Client: The surface this binder covers is mostly helical, with some loop and a short stretch of strand. It belongs to a bacterial DinB-like domain-containing protein, and the 63-residue minibinder lays two helices across it.

Target: MSAPEVWLRGALPDIAPILQPAAHAVMQVREELERLLPTLSADEAWVAPGGAASVGYHARHLAAATDRLLTYARGESLSEAQRARLALEKAVPEPPPNGAALLDEVTRALDDAVQQLRDWSTHPGTLLAAREVGRARLPTTVLGLLFHVAEHAQRHAGQVATTVKVVRGGRAPASST

Starting binder: SEEEVYNYLLRRLAAMTDPSRRRFYRRFIRRAIHYNPDPELRRRIRRKLREVTAGDDDDDDDF

Computed backbone of the complex, before any changes:
Amino acid sequence: MSAPEVWLRGALPDIAPILQPAAHAVMQVREELERLLPTLSADEAWVAPGGAASVGYHARHLAAATDRLLTYARGESLSEAQRARLALEKAVPEPPPNGAALLDEVTRALDDAVQQLRDWSTHPGTLLAAREVGRARLPTTVLGLLFHVAEHAQRHAGQVATTVKVVRGGRAPASST
Amino acid sequence: SEEEVYNYLLRRLAAMTDPSRRRFYRRFIRRAIHYNPDPELRRRIRRKLREVTAGDDDDDDDF
């Protein structure tokens, strides 16, 4: 068994109690992806097994959606660059990034997410401020968005873990490393 | 107030029908209140959390 999950290692400094579980979850996702991604070749990362989404899609979507959710939490509209990134999110990049490159993208997004949770922790009285999500402008709050960052990140990390096993488990066992 | 923030999360949990989302919110609220230094707030929020989740199946106390 690996090291204990992040939430069992105590409170994080500079994170408000209400945001501790979100910060723990984001850091746990970071640690899980550090174990899963770096040895994947580009071919492995972009297999779409059984019509399900690839590891590459899940990792890039996790990073980009985290950034977008945090932008909505700040009360901001998506930038031109974020809109362009969203428009290409379903496409395989050319050339396709390997696992190490995917990990870089994800860790930048998750490290930024933890920092923004620290920033929000200095003004916990603002966490119920009204916000809107996406083009449909669905009503929520800052806190609702920050919890969804954690929920969304955990979901896609789970999908990455399963997809890695399917991609590697679908090969002859004697040929896997 | 600080209690209003926890009450918001409890209301979201109470309105949820998806068991996996309910389990996520129950765990997160329980962990968030654990780190709160105010013992009377902890007692009140823990009681409300038990009330909101009283009908949930398989309520194992994993943490």

Consultant: Every structure and every change in binding here comes from computation, and none from measurement.

Client: Binder Arg31 lies against target Trp7 and Pro21, and the binder's terminal Phe63 against target Trp7 and Leu8. Does p.Arg31Met+p.Phe63Met leave binding unchanged?

Consultant: Yes, predicted binding is about the same, so the start remains the incumbent, the design each mutant builds on. Met31 keeps both partners and Met63 has no lasting one, suggesting the tail contributes little.

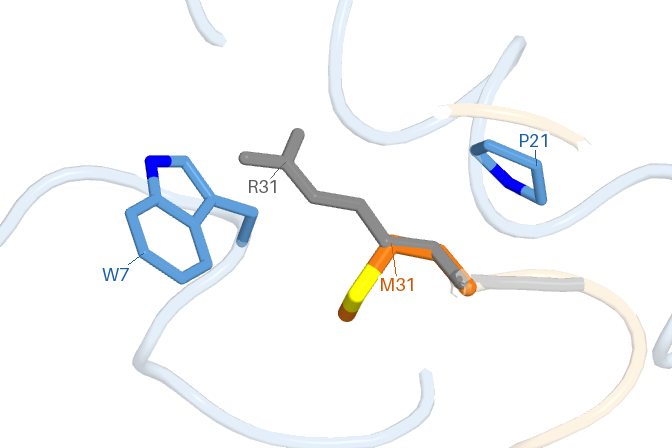
Binder p.Arg31Met beside target Trp7 and Pro21, with the old side chain gray, the new one orange and target residues blue. These views use one predicted model apiece and draw its polar contacts as dashes; the text goes by what most predictions agree on, which may be fewer bonds.

Client: In the binder's second helix, Phe28 covers target Pro21, Ala22, Ala25, Phe147 and Ala150. Binder Tyr35 hydrogen-bonds to the target's Trp7 backbone and touches its Gly10, Ala11, Pro17, Gln20 and His24. Is binding enhanced by p.Phe28Trp+p.Tyr35His?

Consultant: No, it is predicted to diminish. Trp28 keeps only target Pro21 and Phe147, while His35 loses the hydrogen bond and target Gly10. Either ring may fit less well.

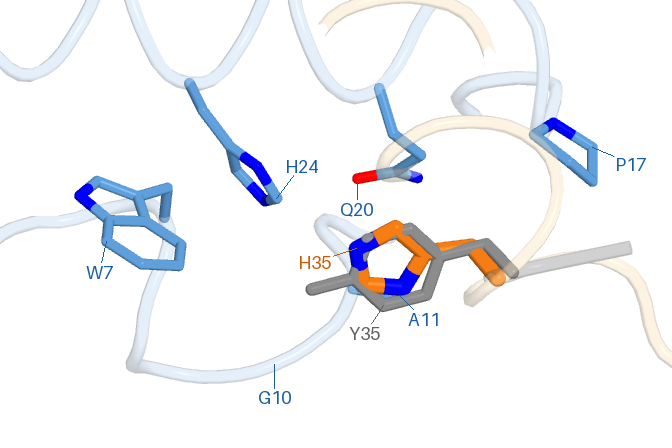
Binder p.Tyr35His with target Trp7, Gly10, Ala11, Pro17, Gln20 and His24.

Client: Binder Ala32 sits on target Ile18 and Pro21, and binder Phe63 on target Trp7 and Leu8. What does p.Ala32Trp+p.Phe63Val do to affinity?

Consultant: It sharply reduces predicted affinity. No reliable bound arrangement emerges, so there are no contacts to read. Tryptophan probably cannot fit where alanine's methyl group sits.

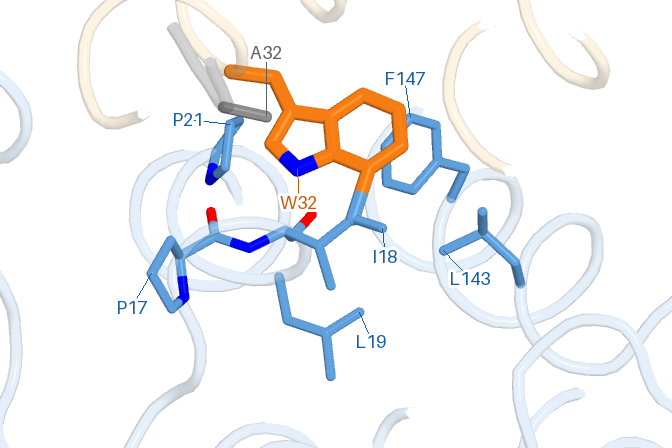
Binder p.Ala32Trp near target Ile18, Pro21 and Phe147.

Client: Binder Tyr6 touches target Ile18, and binder Phe28 covers the patch around target Pro21 and Phe147. Is binding lower or higher after p.Tyr6Trp+p.Phe28Ala?

Consultant: Lower, as modelled. Trp6 still meets target Ile18, but Ala28 loses the patch's alanines and binder Arg31 leaves target Pro21. Lost packing or added bulk could be responsible.

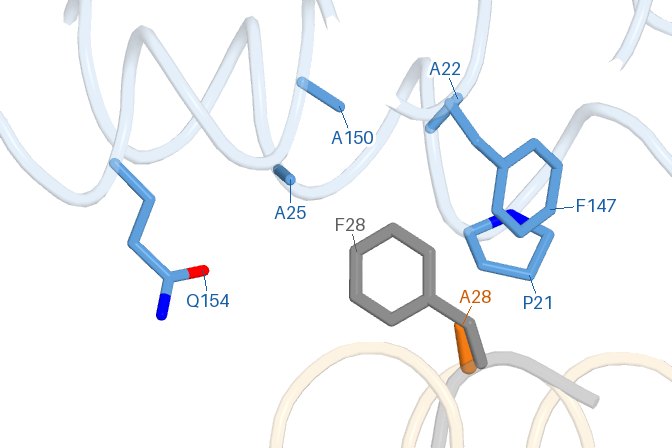
Binder p.Phe28Ala with target Pro21, Ala22, Ala25, Phe147 and Ala150.

Client: Binder Tyr8 rests on target Leu128, Thr141 and Leu143, hydrogen-bonding to Thr141, while binder Arg31 meets target Trp7 and Pro21. True or false: p.Tyr8His+p.Arg31Met strengthens binding.

Consultant: False; computed binding gets weaker. Met31 keeps its partners, but His8 reaches only target Leu128. The likely cost is losing tyrosine's longer reach and hydroxyl.

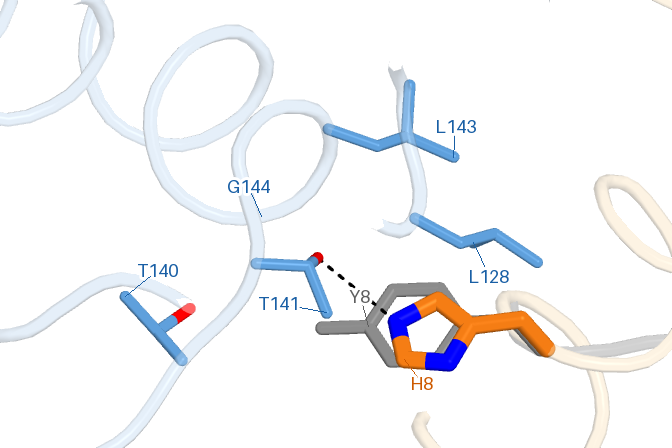
Binder p.Tyr8His beside target Leu128, Thr141 and Leu143.

Client: Binder Phe28 and Arg31 both touch target Pro21, at neighbouring helical turns. Does p.Phe28Ala+p.Arg31Met leave binding unchanged?

Consultant: No, predicted binding goes up, and this mutant becomes the incumbent. Ala28 keeps target Pro21 and Phe147, while Met31 lies on target Gln20, Pro21 and His24. Binder Phe24 gains target Gln154, and binder Tyr35 hydrogen-bonds to the target's Ala11 backbone. Neither replacement brings a gain in its earlier pairings, so perhaps removing the ring lets the flexible methionine settle differently.

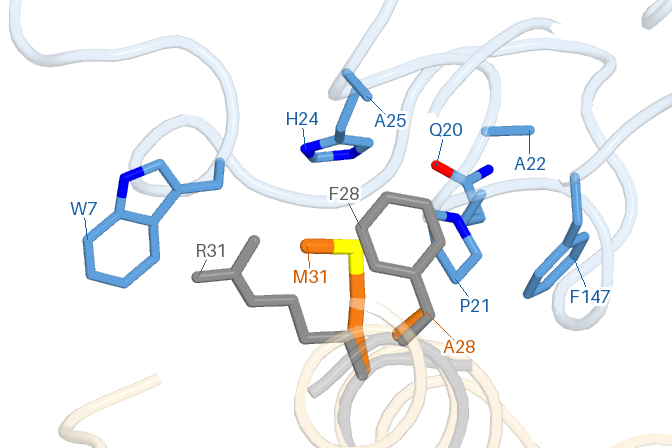
Binder p.Phe28Ala+p.Arg31Met with target Trp7, Gln20, Pro21, His24 and Phe147.

Client: Binder Tyr6 touches target Ile18, and binder Tyr8 now meets target Gly144 alongside its earlier partners. Is binding enhanced by p.Tyr6Phe+p.Tyr8Glu?

Consultant: No, it is greatly diminished in the prediction. Phe6 keeps its contact, but Glu8 retains only target Leu128. A carboxylate probably suits this largely nonpolar patch poorly, and a new hydrogen bond from binder Arg12 to target Thr140 does not compensate.

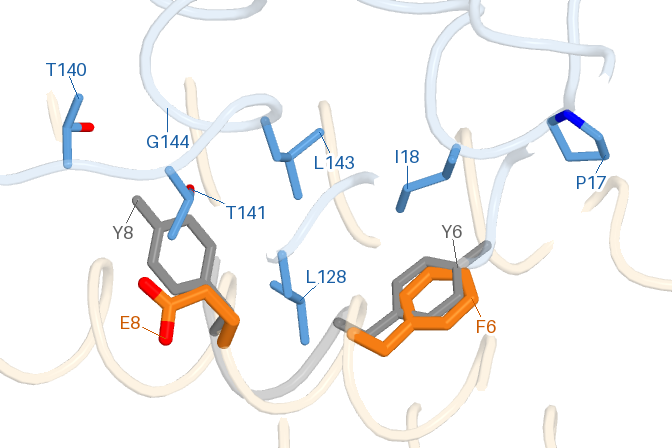
Binder p.Tyr6Phe+p.Tyr8Glu with target Ile18, Leu128, Thr141 and Leu143.

Client: Binder Val5 touches target Ile18 and Leu128. Binder Tyr35 lies along target Gly10, Ala11, Pro17 and Gln20, with its hydrogen bond to Ala11. What does p.Val5Gln+p.Tyr35Phe do to affinity?

Consultant: It raises expected affinity, and both replacements join the incumbent. Gln5 keeps valine's partners, adds target Leu127 and hydrogen-bonds to the target's Pro124 backbone. Phe35 meets target Gly10, Ala11, Gln20 and His24. Longer reach at position 5 may help, and the hydroxyl at 35 seems dispensable, but the credit cannot be divided.

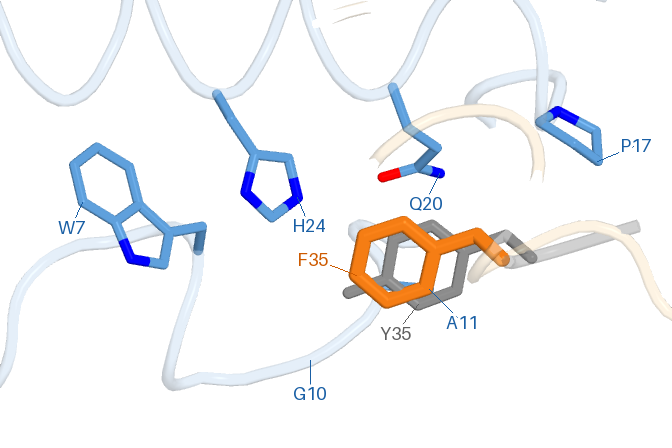
Binder p.Tyr35Phe beside target Gly10, Ala11, Gln20 and His24.

Client: Binder Glu4 grazes target Leu128, and binder Met31 now touches target Trp7, Pro21 and His24. Is binding lower or higher after p.Glu4Ala+p.Met31Arg?

Consultant: Neither; the prediction is essentially the same, so the incumbent stays. Ala4 remains peripheral and Arg31 touches only target Trp7. Methionine's additional contacts appear optional here.

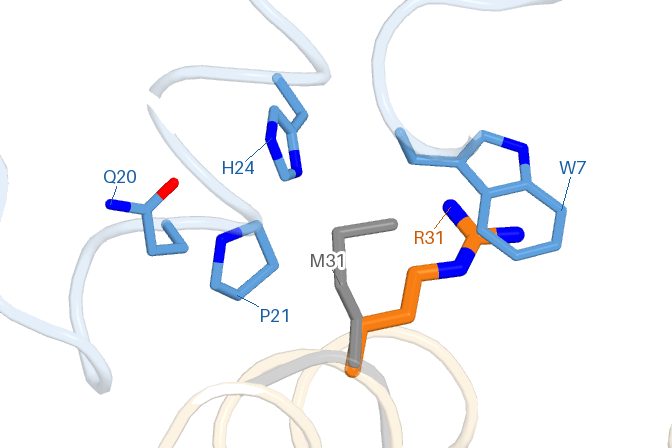
Binder p.Met31Arg with target Trp7, Gln20, Pro21 and His24.

Client: Binder Gln5 has its hydrogen bond to target Pro124, and binder Met31 its contacts around target Pro21. True or false: p.Gln5Leu+p.Met31Arg strengthens binding.

Consultant: False; modelled binding is essentially unchanged. Arg31 again keeps only target Trp7. Leu5 loses the hydrogen bond but adds target Leu143, plausibly an even trade for nonpolar packing.

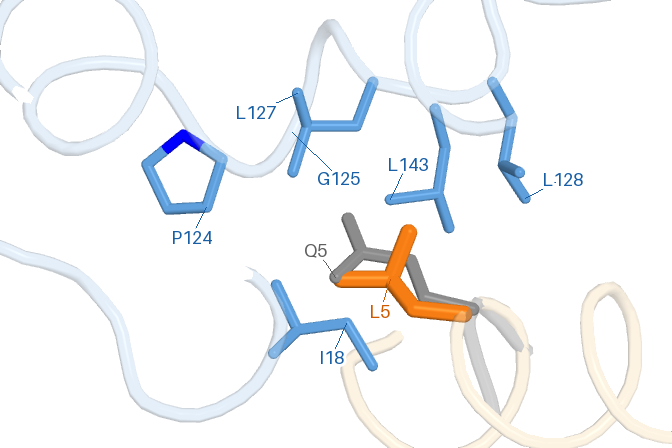
Binder p.Gln5Leu with target Ile18, Pro124, Leu127, Leu128 and Leu143.

Client: Binder Glu4 skims target Leu128, and binder Tyr6 leans on target Ile18. Does p.Glu4Ala+p.Tyr6Phe leave binding unchanged?

Consultant: Yes, about unchanged as computed. Both contacts persist, and binder Gln5 gains target Leu143. The hydroxyl at position 6 seems unnecessary, which points to Glu8 as the cause of the earlier steep drop.

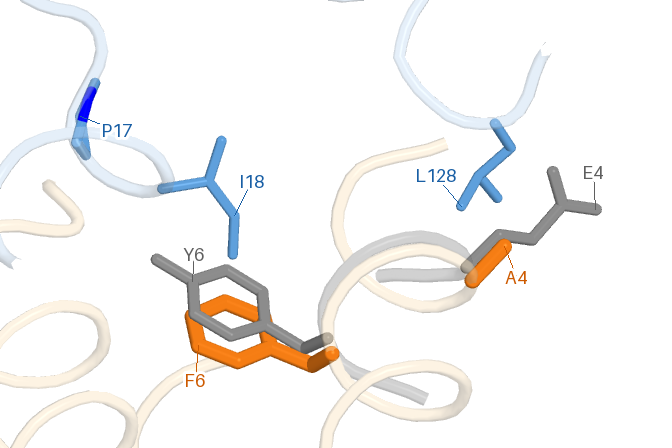
Binder p.Glu4Ala+p.Tyr6Phe near target Pro17, Ile18 and Leu128.

Client: Binder Gln5 reaches target Ile18, Pro124, Leu127 and Leu128, while binder Tyr25 rests on target Phe147. Is binding enhanced by p.Gln5Leu+p.Tyr25Val?

Consultant: No, predicted binding is diminished. Leu5 makes the same trade as before, Val25 has no stable contact, and binder Arg21 sits near the likewise positive target Arg155. Since Leu5 is tolerated elsewhere, valine is probably too short.

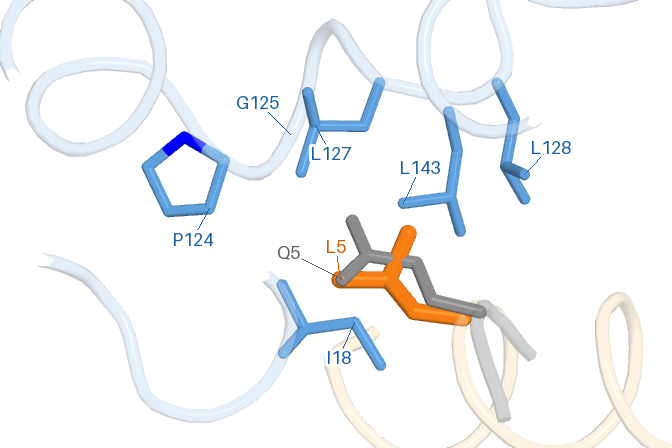
Binder p.Gln5Leu beside target Ile18, Pro124, Leu127 and Leu128.

Client: With binder Glu4 at the edge of target Leu128 and binder Tyr25 on target Phe147, what does p.Glu4Gly+p.Tyr25Leu do to affinity?

Consultant: It leaves predicted affinity about where it is. Gly4 stays marginal, and Leu25 holds target Phe147. The same two arginines approach each other again, so lost packing explains the valine result better than repulsion does.

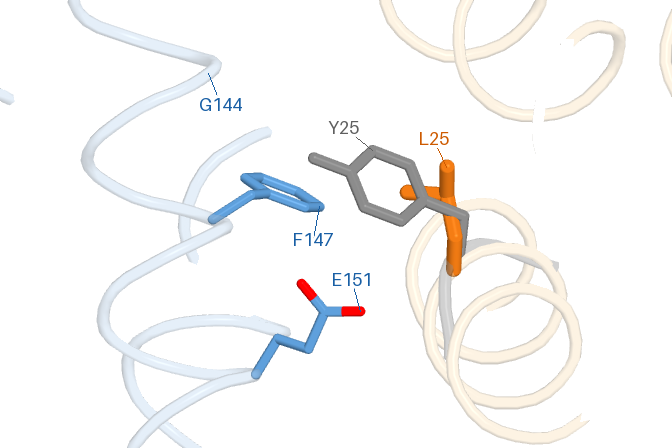
Binder p.Tyr25Leu with target Gly144, Phe147 and Glu151.

Client: Binder Phe24 covers target Ala150, Glu151 and Gln154, and Asn36, in a binder loop, brushes target Pro17. Is binding lower or higher after p.Phe24Tyr+p.Asn36Leu?

Consultant: Neither, by the prediction. Leu36 stays peripheral, and Tyr24 keeps only target Glu151, hydrogen-bonding to its backbone. Binder Tyr25 also bonds to that glutamate, and binder Tyr6 to the target's Ile18 backbone. Packing lost at binder Gln5, Arg21 and Ala28 may offset these gains.

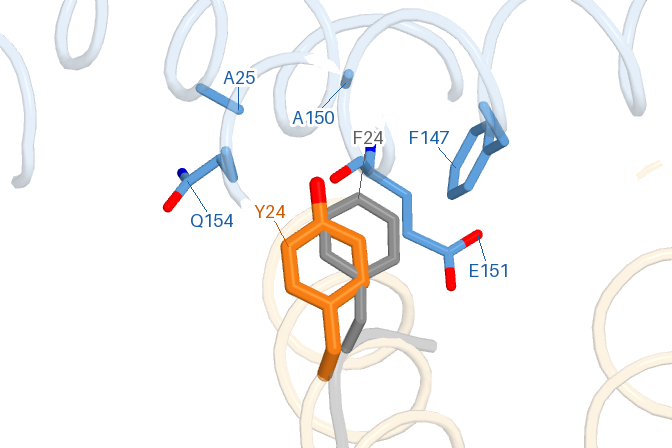
Binder p.Phe24Tyr beside target Ala150, Glu151 and Gln154.

Client: Binder Tyr25 meets target Phe147, and binder Arg27 scarcely reaches target Trp7. True or false: p.Tyr25Phe+p.Arg27Ala strengthens binding.

Consultant: False; expected binding is essentially unchanged. Ala27 has no lasting contact, while Phe25 keeps target Phe147, suggesting that position 25 needs no hydroxyl.

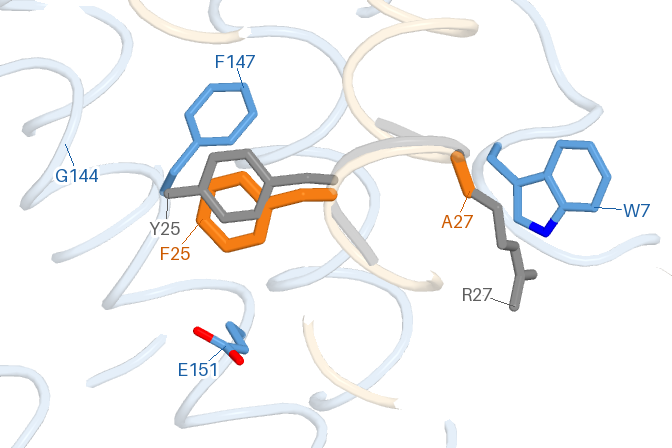
Binder p.Tyr25Phe+p.Arg27Ala with target Trp7, Gly144, Phe147 and Glu151.

Client: Binder Gln5 spans target Ile18, Pro124, Leu127 and Leu128, and binder Tyr6 shares that isoleucine. Does p.Gln5Thr+p.Tyr6Trp leave binding unchanged?

Consultant: No, predicted binding goes down steeply. Both new residues touch only target Ile18, although binder Phe63 picks up target Trp7. Threonine likely lacks reach, but Trp6 appears in another weakened mutant and may share the blame.

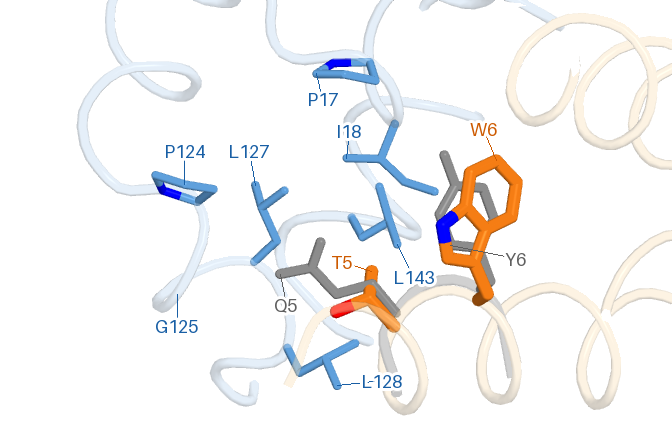
Binder p.Gln5Thr+p.Tyr6Trp with target Ile18, Pro124, Leu127 and Leu128.

Client: Binder Leu9 nestles among target Ile18, Leu143 and Phe147, and binder Arg21 forms a salt bridge with target Glu151. Is binding enhanced by p.Leu9Ile+p.Arg21Lys?

Consultant: No, it is essentially unaltered as modelled. Binder Ile9 and Gln5 lose target Ile18. Lys21 touches target Glu151 without the salt bridge and sits near target Arg155. The contacts do not explain why this costs so little.

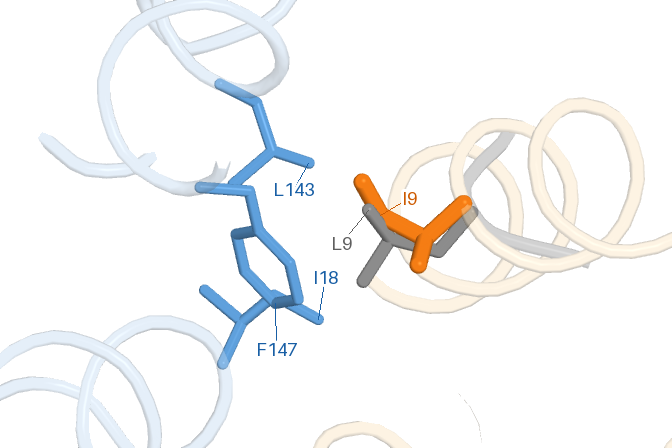
Binder p.Leu9Ile among target Ile18, Leu143 and Phe147.

Client: Binder Phe24 lies on target Ala150, Glu151 and Gln154, and binder Tyr25 on target Phe147. What does p.Phe24Asn+p.Tyr25Phe do to affinity?

Consultant: It leaves computed affinity much the same. Phe25 keeps its partner, but Asn24 has no steady one, binder Gln5 loses target Ile18, and binder Met31 loses target His24. The ring at position 24 apparently matters less than its contacts suggest.

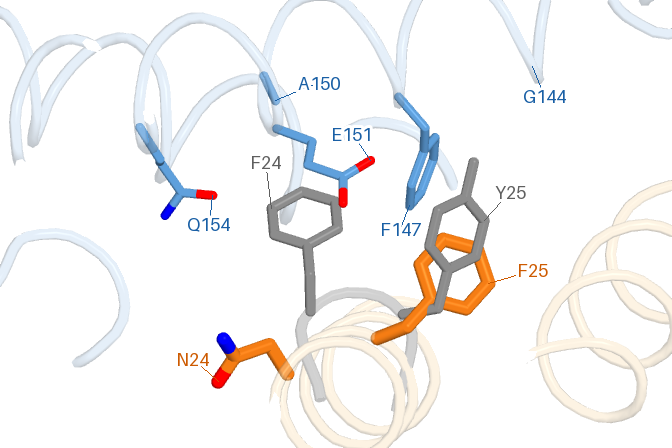
Binder p.Phe24Asn+p.Tyr25Phe with target Phe147, Ala150, Glu151 and Gln154.

Client: Which design is best overall?

Consultant: The incumbent carrying p.Val5Gln+p.Phe28Ala+p.Arg31Met+p.Tyr35Phe. It is predicted to bind far better than the start, with a confidently modelled interface.

Final binder: SEEEQYNYLLRRLAAMTDPSRRRFYRRAIRMAIHFNPDPELRRRIRRKLREVTAGDDDDDDDF

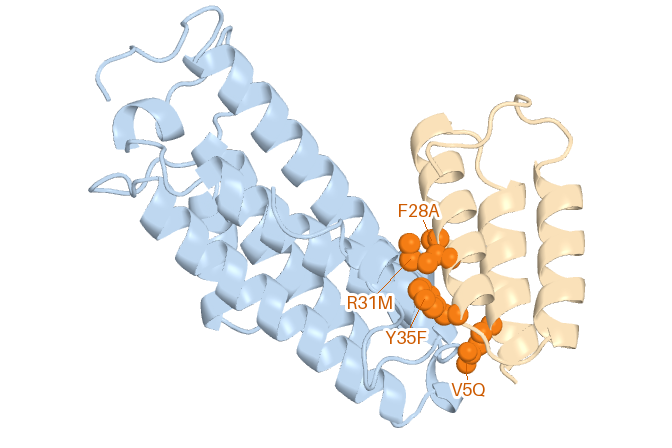
The whole final complex, with the target pale blue, the binder pale orange and side chains that differ from the start as orange spheres.

Client: What does this target want from a binder?

Consultant: The predictions favor mostly nonpolar coverage of target Ile18, Pro21, Leu128, Leu143 and Phe147, though paired replacements make each position's preference an inference.

On the binder's first helix, they favor tyrosine at 8, hydrogen-bonded to target Thr141, with glutamine or leucine at 5 reaching target Leu127. Tyrosine or phenylalanine serves at 6, and leucine or isoleucine at 9. On the second, they favor an aromatic residue or leucine at 25 to reach target Phe147, alanine at 28 and 32, and phenylalanine at 35. Methionine at 31 accompanies a predicted gain, though arginine does about as well later. Binder positions 4, 21, 24, 27, 36 and 63 appear more forgiving.

The predictions argue against histidine or glutamate at 8, valine at 25, threonine at 5 with tryptophan at 6, tryptophan at 28 with histidine at 35, and tryptophan's bulk at 32.